The target is a MarR family winged helix-turn-helix transcriptional regulator from Marivivens.

Target sequence: MASPSVGELMTRFGMAAQLFQTRLEAGLAPYGLTIPQMSVLSHLVALAKPLRVTEIARAVEVGQPAVTKMLTKFENAGWVGFITSAEDRRSKAVVATDNGRKLLAEVQQSIFPTLGGFFSEWKSEDLANFSEYLKKVIQLMDDRPQTNI

Starting binder: SEEEIDKMLDAVADTLVKLRRKLKKLEEELEKMDEDDEDREEIKKFIFFVEGMIIIAKLILIFFGGGYLKKVPERLAQ

In silico complex, binder last:
């Protein structure tokens, strides 16, 4: 193990990951979205079926009161709709609308240049090497005893 | 194809579960250590690294699909 560089590697990776998240947060701001809100919208569009608030909250790991606030905002914006279950009229399900799907696509299309810009100066060989190094790191996380720090 | 993407997303979700389990163990170790223990800084760096991997895994799942959420009930039960 290259001991002199390991602490620097760990610190640099953690910083890069947080900066990456910050860049994505900035890319969502023009749409009035946070990352948790993007998660809810993305999940609804991806599953393409009615979901109850409890199912959404579990899936995105956000408390139900916060999810309810997000869905109210989304409904007011026309991105989601509520449907009443025929079996249980007190239970409401949520679906993404066509406008919600269009917004998600616009956000994704807007974000992809940010992702490309993050690596725009990288040669294809360097990206491939980085991918291989990440595979090794993941394997080391699976194989190493927890006490071997 | 859709099947290849689902397989990739499932692998990322499985990795996320492992990373969260590792993070919990590391945080528990740090909590047990004396404030002046020489190894505290190395554990903190490793925690920061694992948190970075978790961030990346979550962002992949959020921006490319909802498949990572198959593991949420197990995670929330802990």
């Amino acid at each position: 193990m290259a001991s002199p560089s390991v602490g620097e590697l760990m610190t640099r990776f953690g910083m890069a990951a947080q900066l990456f998240q910050t860049r994505l947060e900035a890319g969502l701001a023009p749409y009035g979205l946070t990352i948790p809100q993007m998660s809810v919208l993305s999940h609804l569009v991806a599953l393409a079926k009615p979901l109850r608030v409890t199912e959404i909250a579990r899936a995105v790991e956000v408390g139900q009161p916060a999810v309810t606030k997000m869905l109210t905002k989304f409904e007011n914006a026309g991105w989601v709709g509520f449907i009443t279950s025929a079996e249980d009229r007190r239970s409401k399900a949520v679906v993404a609308t066509d406008n919600g799907r269009k917004l998600l696509a616009e956000v994704q299309q807007s974000i992809f240049p940010t992702l490309g810009g993050f690596f725009s100066e990288w040669k294809s060989e360097d990206l491939a090497n980085f991918s291989e190094y990440l595979k090794k790191v993941i394997q080391l996380m699976d194989d190493r005893p927890q006490t071997n720090i | 194809s859709e099947e290849e993407i689902d397989k990739m997303l499932d692998a990322v979700a499985d990795t996320l579960v492992k990373l969260r389990r590792k993070l919990k163990k590391l945080e528990e170790e740090l909590e047990k250590m004396d404030e002046d223990d020489e190894d505290r800084e190395e554990i903190k760096k490793f925690i920061f690294f694992v948190e970075g991997m978790i961030i990346i895994a979550k962002l992949i799942l959020i921006f490319f699909g909802g498949g990572y959420l198959k593991k949420v009930p197990e995670r929330l039960a802990q």

Nothing here was measured experimentally; all structures and effects on binding are computational predictions.

The first round changed binder residue K45 to leucine, and K45L was computed to be neutral. The lysine, in helix 2, lay against the target's G7, and the leucine also reached M10. Elsewhere, binder K70 met the target's L47, while binder F46 lost the target's I149. The added nonpolar contact brought no net gain, and the starting design remained the reference.

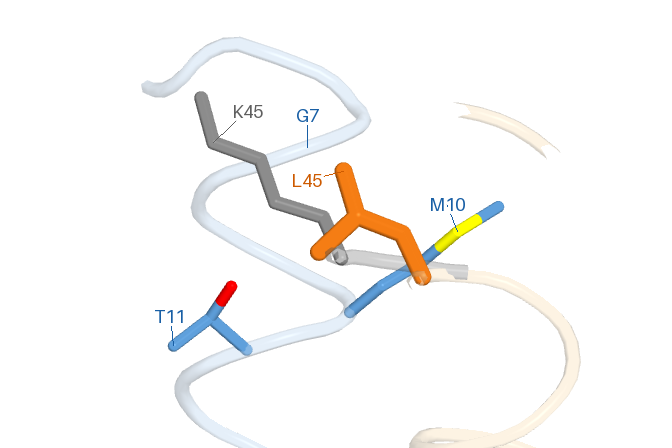
K45L beside target G7, M10 and T11, with the old side chain in gray, the new one in orange and target residues in blue. Here and below, any dashes link polar atoms that lie close in one sampled model; the discussion ignores those that don't recur across predictions.

F49H was expected to be a much weaker binder. The phenylalanine, also in helix 2, had nestled among the target's M10, F13, V137 and M141, and with histidine the complex could not be modelled reliably. A polar ring probably suited this oily pocket poorly, since its nitrogens would shed water without finding good hydrogen-bond partners.

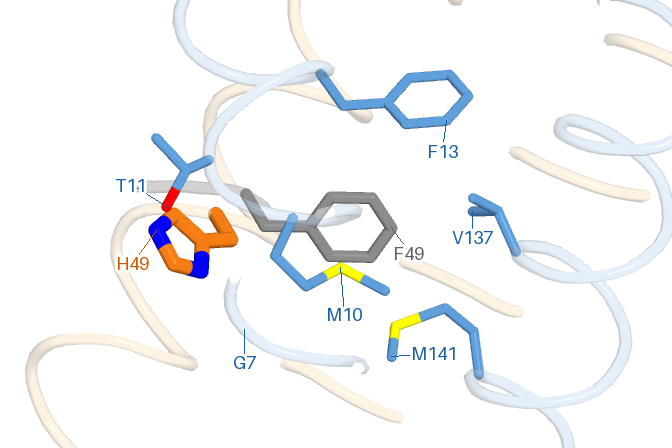
F49H with target G7, M10, T11, F13, V137 and M141.

With K25N, predicted binding was essentially unchanged. Neither side chain at this helix 1 position made a lasting contact with the target, so the charge seemed dispensable. The contact between binder K70 and target L47 appeared here too.

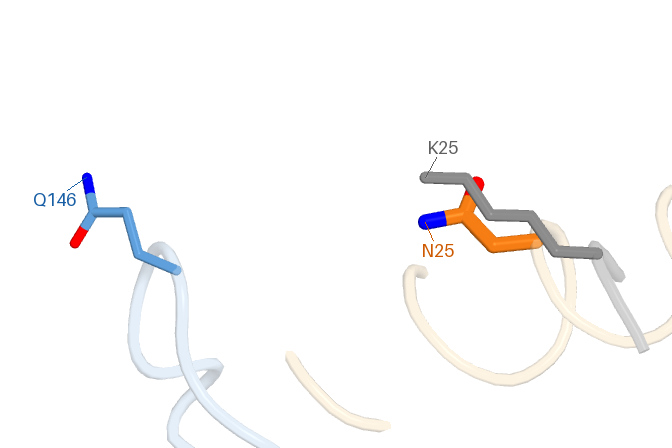
K25N near target Q146.

Y68W, in helix 3, was also computed to be neutral. Neither ring engaged the target, and although binder F46 again lost target I149, that had no evident cost.

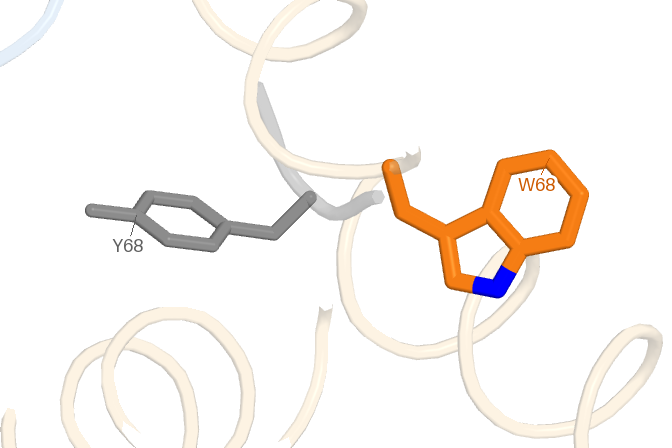
Y68W, with the old binder laid onto the new pose and no target residue close enough to draw.

F49Y was computed to be strongly unfavorable. The contacts with target M10, F13, V137 and M141 gave way to an uncertain binding arrangement. Tyrosine adds only a hydroxyl, so the pocket apparently had little tolerance for a polar group or for the extra length.

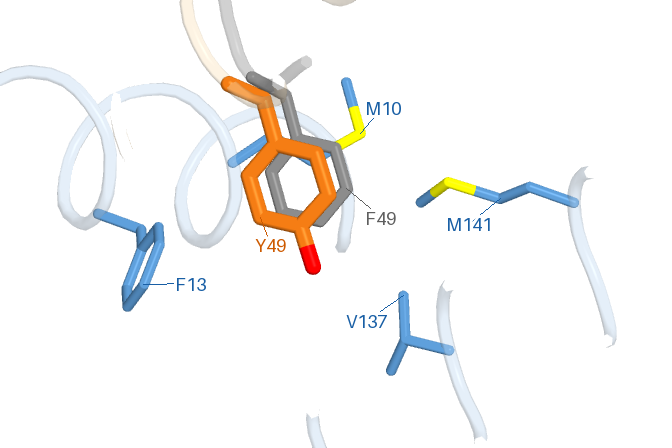
F49Y among target M10, F13, V137 and M141.

The next round tried F49L, which was expected to bind about as well as the reference. Leucine kept the target's M10 and F13 but fell short of V137 and M141. Binder K25 picked up a salt bridge to target D143, and binder F46 lost target I149. Taken together, the variants at 49 suggested that a nonpolar side chain mattered more than an aromatic one. The reference kept its phenylalanine.

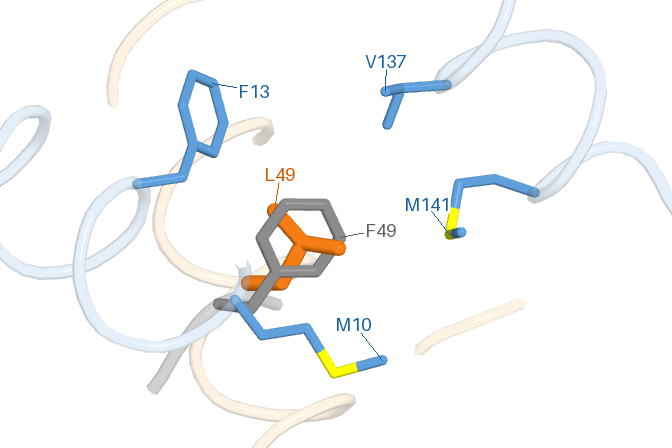
F49L among target M10, F13, V137 and M141.

L19A was expected to be a stronger binder. The leucine in helix 1 had rested on the target's M141, which alanine only grazed, and binder F46 lost target I149. These losses did not explain the gain. Since binder F49 and M53 also contacted M141, trimming the leucine may have relieved crowding there. The L19A design became the reference.

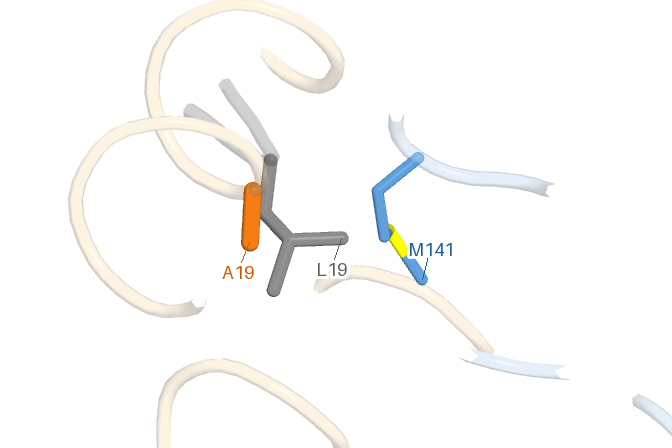
L19A next to target M141.

On that background, L59N was computed to be strongly favorable. The leucine in helix 2 had touched the target's F20, Q21, L24 and I35. Asparagine gave up F20 and I35, stayed against L24 and formed a hydrogen bond with Q21. Farther along the binder, K70 met target A59 and P73 met target E61. A compact amide probably suited the neighboring glutamine better than a hydrocarbon did, though the new contacts from helix 3 may have contributed. L19A+L59N became the reference.

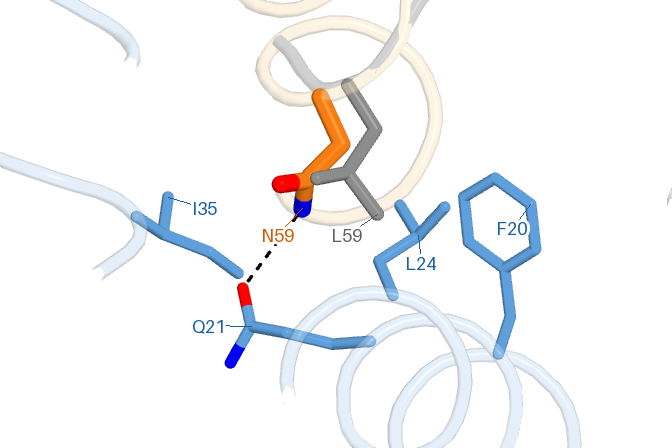
L59N with target F20, Q21, L24 and I35.

K45A made little difference to predicted binding. Alanine lost the contact with target G7 and only brushed M10, while binder L26 reached target I149. With lysine, leucine and alanine all tolerated, position 45 appeared to contribute little.

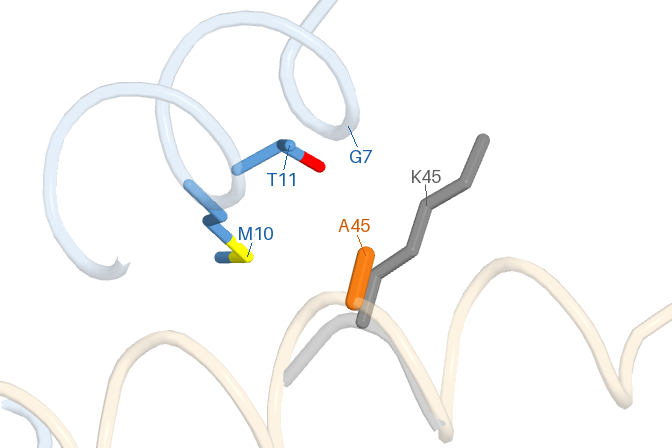
K45A beside target G7, M10 and T11.

The computed effect of E42D was likewise neutral. This glutamate in binder helix 2 had only skimmed the target's G7, and the shorter aspartate, with the same charge, held no contact. There had been little to lose.

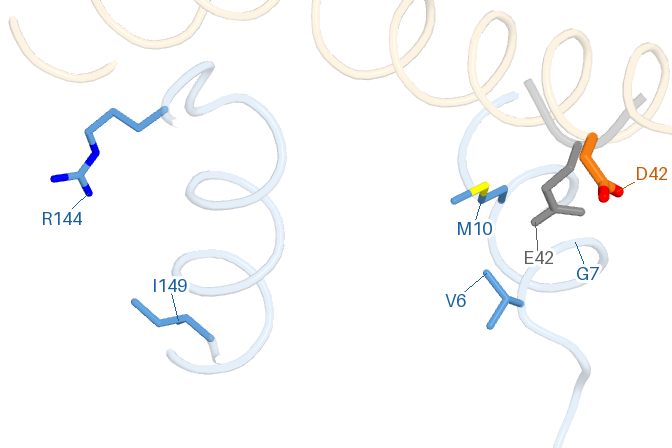
E42D near target V6, G7, M10, R144 and I149.

K25R was expected to be neither a stronger nor a weaker binder. Where lysine had no persistent partner, arginine came just within reach of the target's D143 and P145. Proximity to an acidic residue was apparently not enough at this peripheral site.

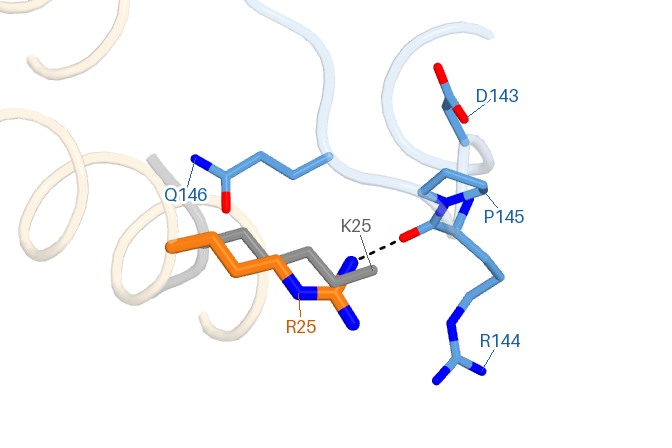
K25R near target D143, R144, P145 and Q146.

For F48Y, the prediction was a much weaker binder. The phenylalanine in helix 2 had lain along a target helix, across T11, G14, M15 and Q18, whereas tyrosine kept only T11 and G14. Binder F49 also lost target L140 and binder K70 lost target A59, although binder K22 gained target M141. The hydroxyl probably displaced a closely fitted ring and disturbed the surrounding interface.

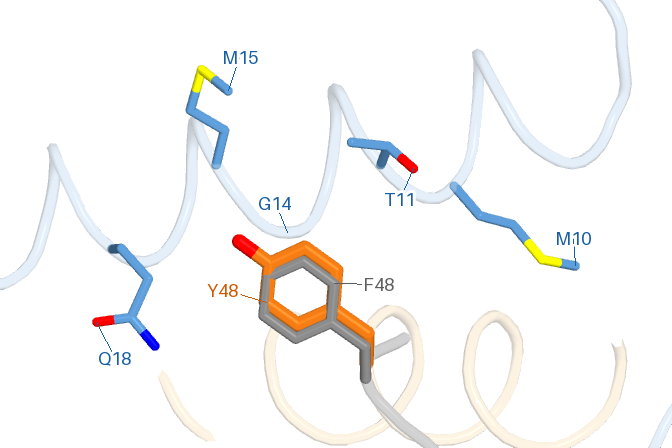
F48Y against target M10, T11, G14, M15 and Q18.

N59W was computed to be highly unfavorable. Asparagine had bonded to the target's Q21 and touched L24, but with tryptophan no dependable pose emerged. The indole was probably too bulky for a site that accepted leucine and favored a small amide.

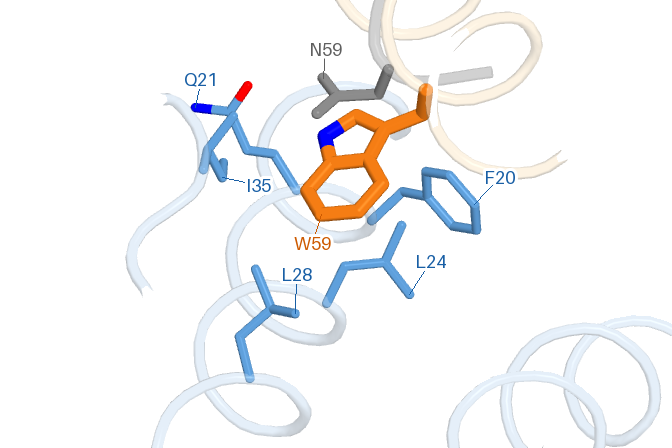
N59W with target F20, Q21, L24, L28 and I35.

Near the end of binder helix 2, F63M was expected to weaken binding greatly. The ring had sat among the target's L24, L28, M38 and I111. Methionine kept L24 and the backbone hydrogen bond to target Q108 and found L115, but lost the rest of the pocket. Binder N59 also traded its bond to target Q21 for contact with F20, and binder F49 and K70 lost target L140 and A59. New contacts from binder K22 and F46 to target M141 did not compensate. A broad, rigid ring seemed to fill this pocket in a way that a flexible chain could not.

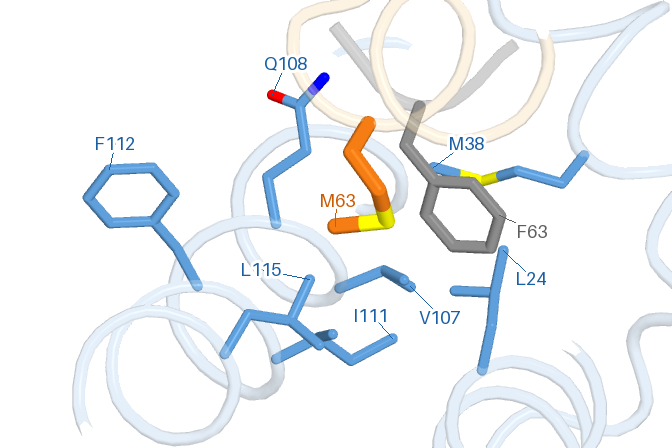
F63M among target L24, M38, V107, Q108, I111, F112 and L115.

G66A carried a large computed penalty. The glycine in helix 3 had made a backbone hydrogen bond to the target's H43; alanine lost it and made only glancing contact with target A46. Binder K70 moved from target A59 to L47, and binder P73 left target E61, while binder K58 gained a salt bridge to E61. Even a methyl group seemed to unseat this helix, perhaps by blocking its close approach or by disfavoring a backbone shape open to glycine.

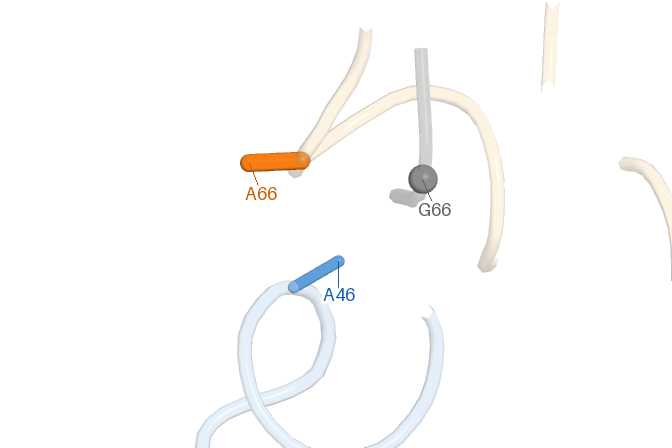
G66A near target A46, with the old binder laid onto the new pose.

T15L was expected to be a weaker binder. The threonine in helix 1 had scarcely reached the target's I138, and leucine made fuller contact with it. That did not account for the decline, though it echoed L19A, where less bulk on this helix had been favored.

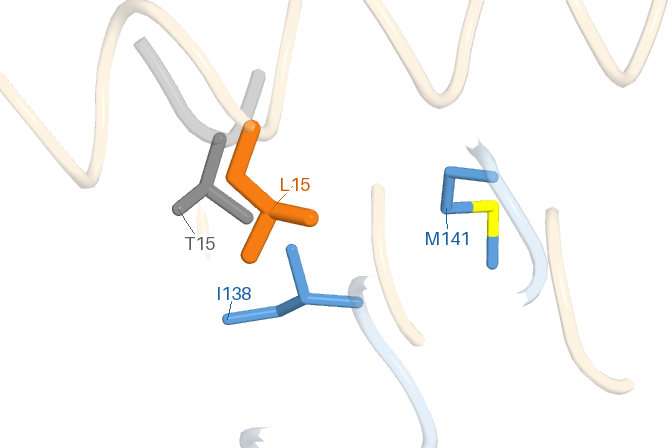
T15L next to target I138 and M141.

G52V was computed to be very unfavorable. The glycine in helix 2 had lightly touched the target's F13, G14 and A17, and with valine the binder could not be placed with any certainty. The two helices probably ran too close here to admit a branched side chain.

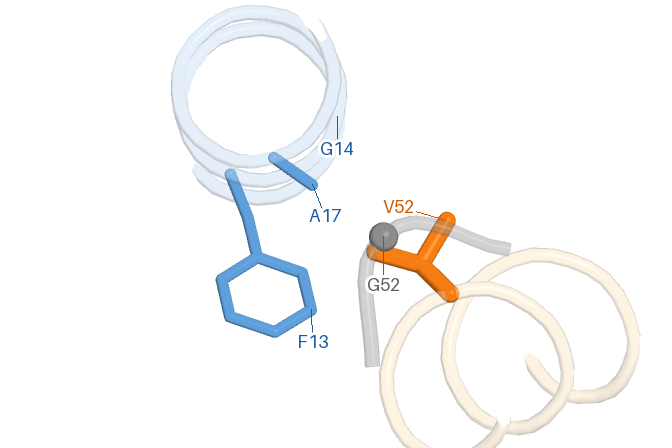
G52V facing target F13, G14 and A17.

A round with L26E gave what was expected to be a weaker binder. Neither residue at this helix 1 site held a consistent target contact, and binder K18 gained one with target M141. The contacts left the loss unexplained; the new charge may have disturbed the binder's own packing.

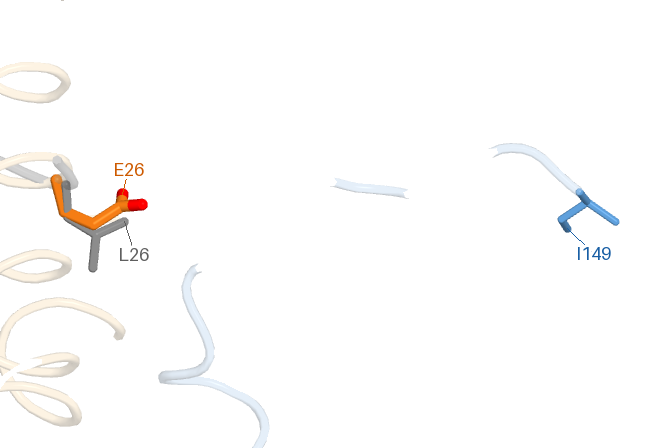
L26E near target I149.

G52Q, too, came out as strongly unfavorable in the computation. Unlike the lightly touching glycine, glutamine pressed against the target's F13 and G14 and hydrogen-bonded to its Q18. However, binder F48 lost target T11 and M15, and binder K45 lost target G7. Gains from binder K18, K58 and L69, to target M141, E61 and S42 respectively, did not make up for this. As with valine, the likely problem was space, with the side chain prying helix 2 away from the target.

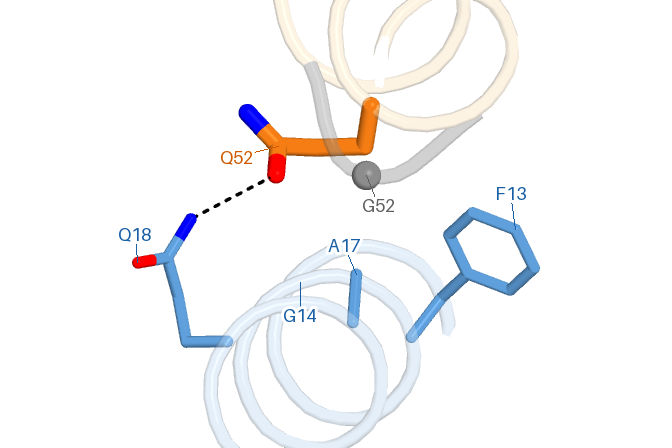
G52Q facing target F13, G14, A17 and Q18.

The best design overall was L19A+L59N, which was expected to be a much stronger binder than the start and had a confidently modelled interface.

Final binder: SEEEIDKMLDAVADTLVKARRKLKKLEEELEKMDEDDEDREEIKKFIFFVEGMIIIAKNILIFFGGGYLKKVPERLAQ

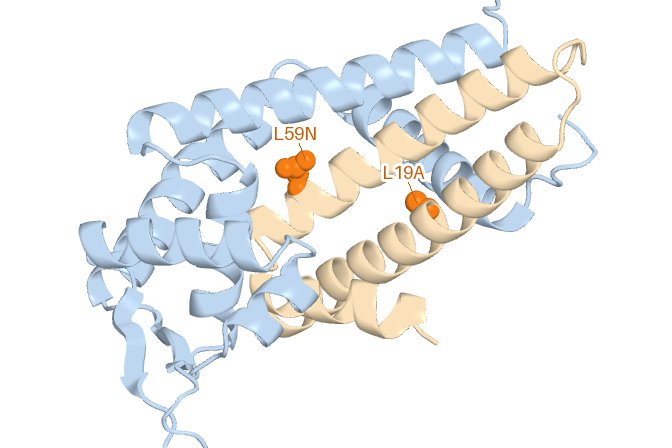
The whole final complex, with the target in pale blue, the binder in pale orange and the side chains that differ from the start as orange spheres.

For this target, the predictions favored a closely fitted, mostly nonpolar helix 2. Binder positions 48 and 63 did best with phenylalanine, the first lying across target T11, G14, M15 and Q18 and the second filling the pocket of L24, L28, M38 and I111. Position 49 needed a nonpolar residue, phenylalanine or leucine, against target M10 and F13. Binder M53, I55, I56, I62 and F64 extended this surface, and binder K18 and R20 formed salt bridges with target D142 and E61, but none of these was varied.

The predictions also favored a small amide at binder position 59 to pair with target Q21, alanine over leucine at 19, and glycine at 52 and 66, where the chains came close. Binder positions 25, 42, 45 and 68 tolerated the changes tried. The changes to avoid were a hydroxyl on the ring at 48 or 49, histidine at 49, methionine at 63, glutamate at 26, and added bulk at 15, 52, 59 or 66, even where it made new contacts.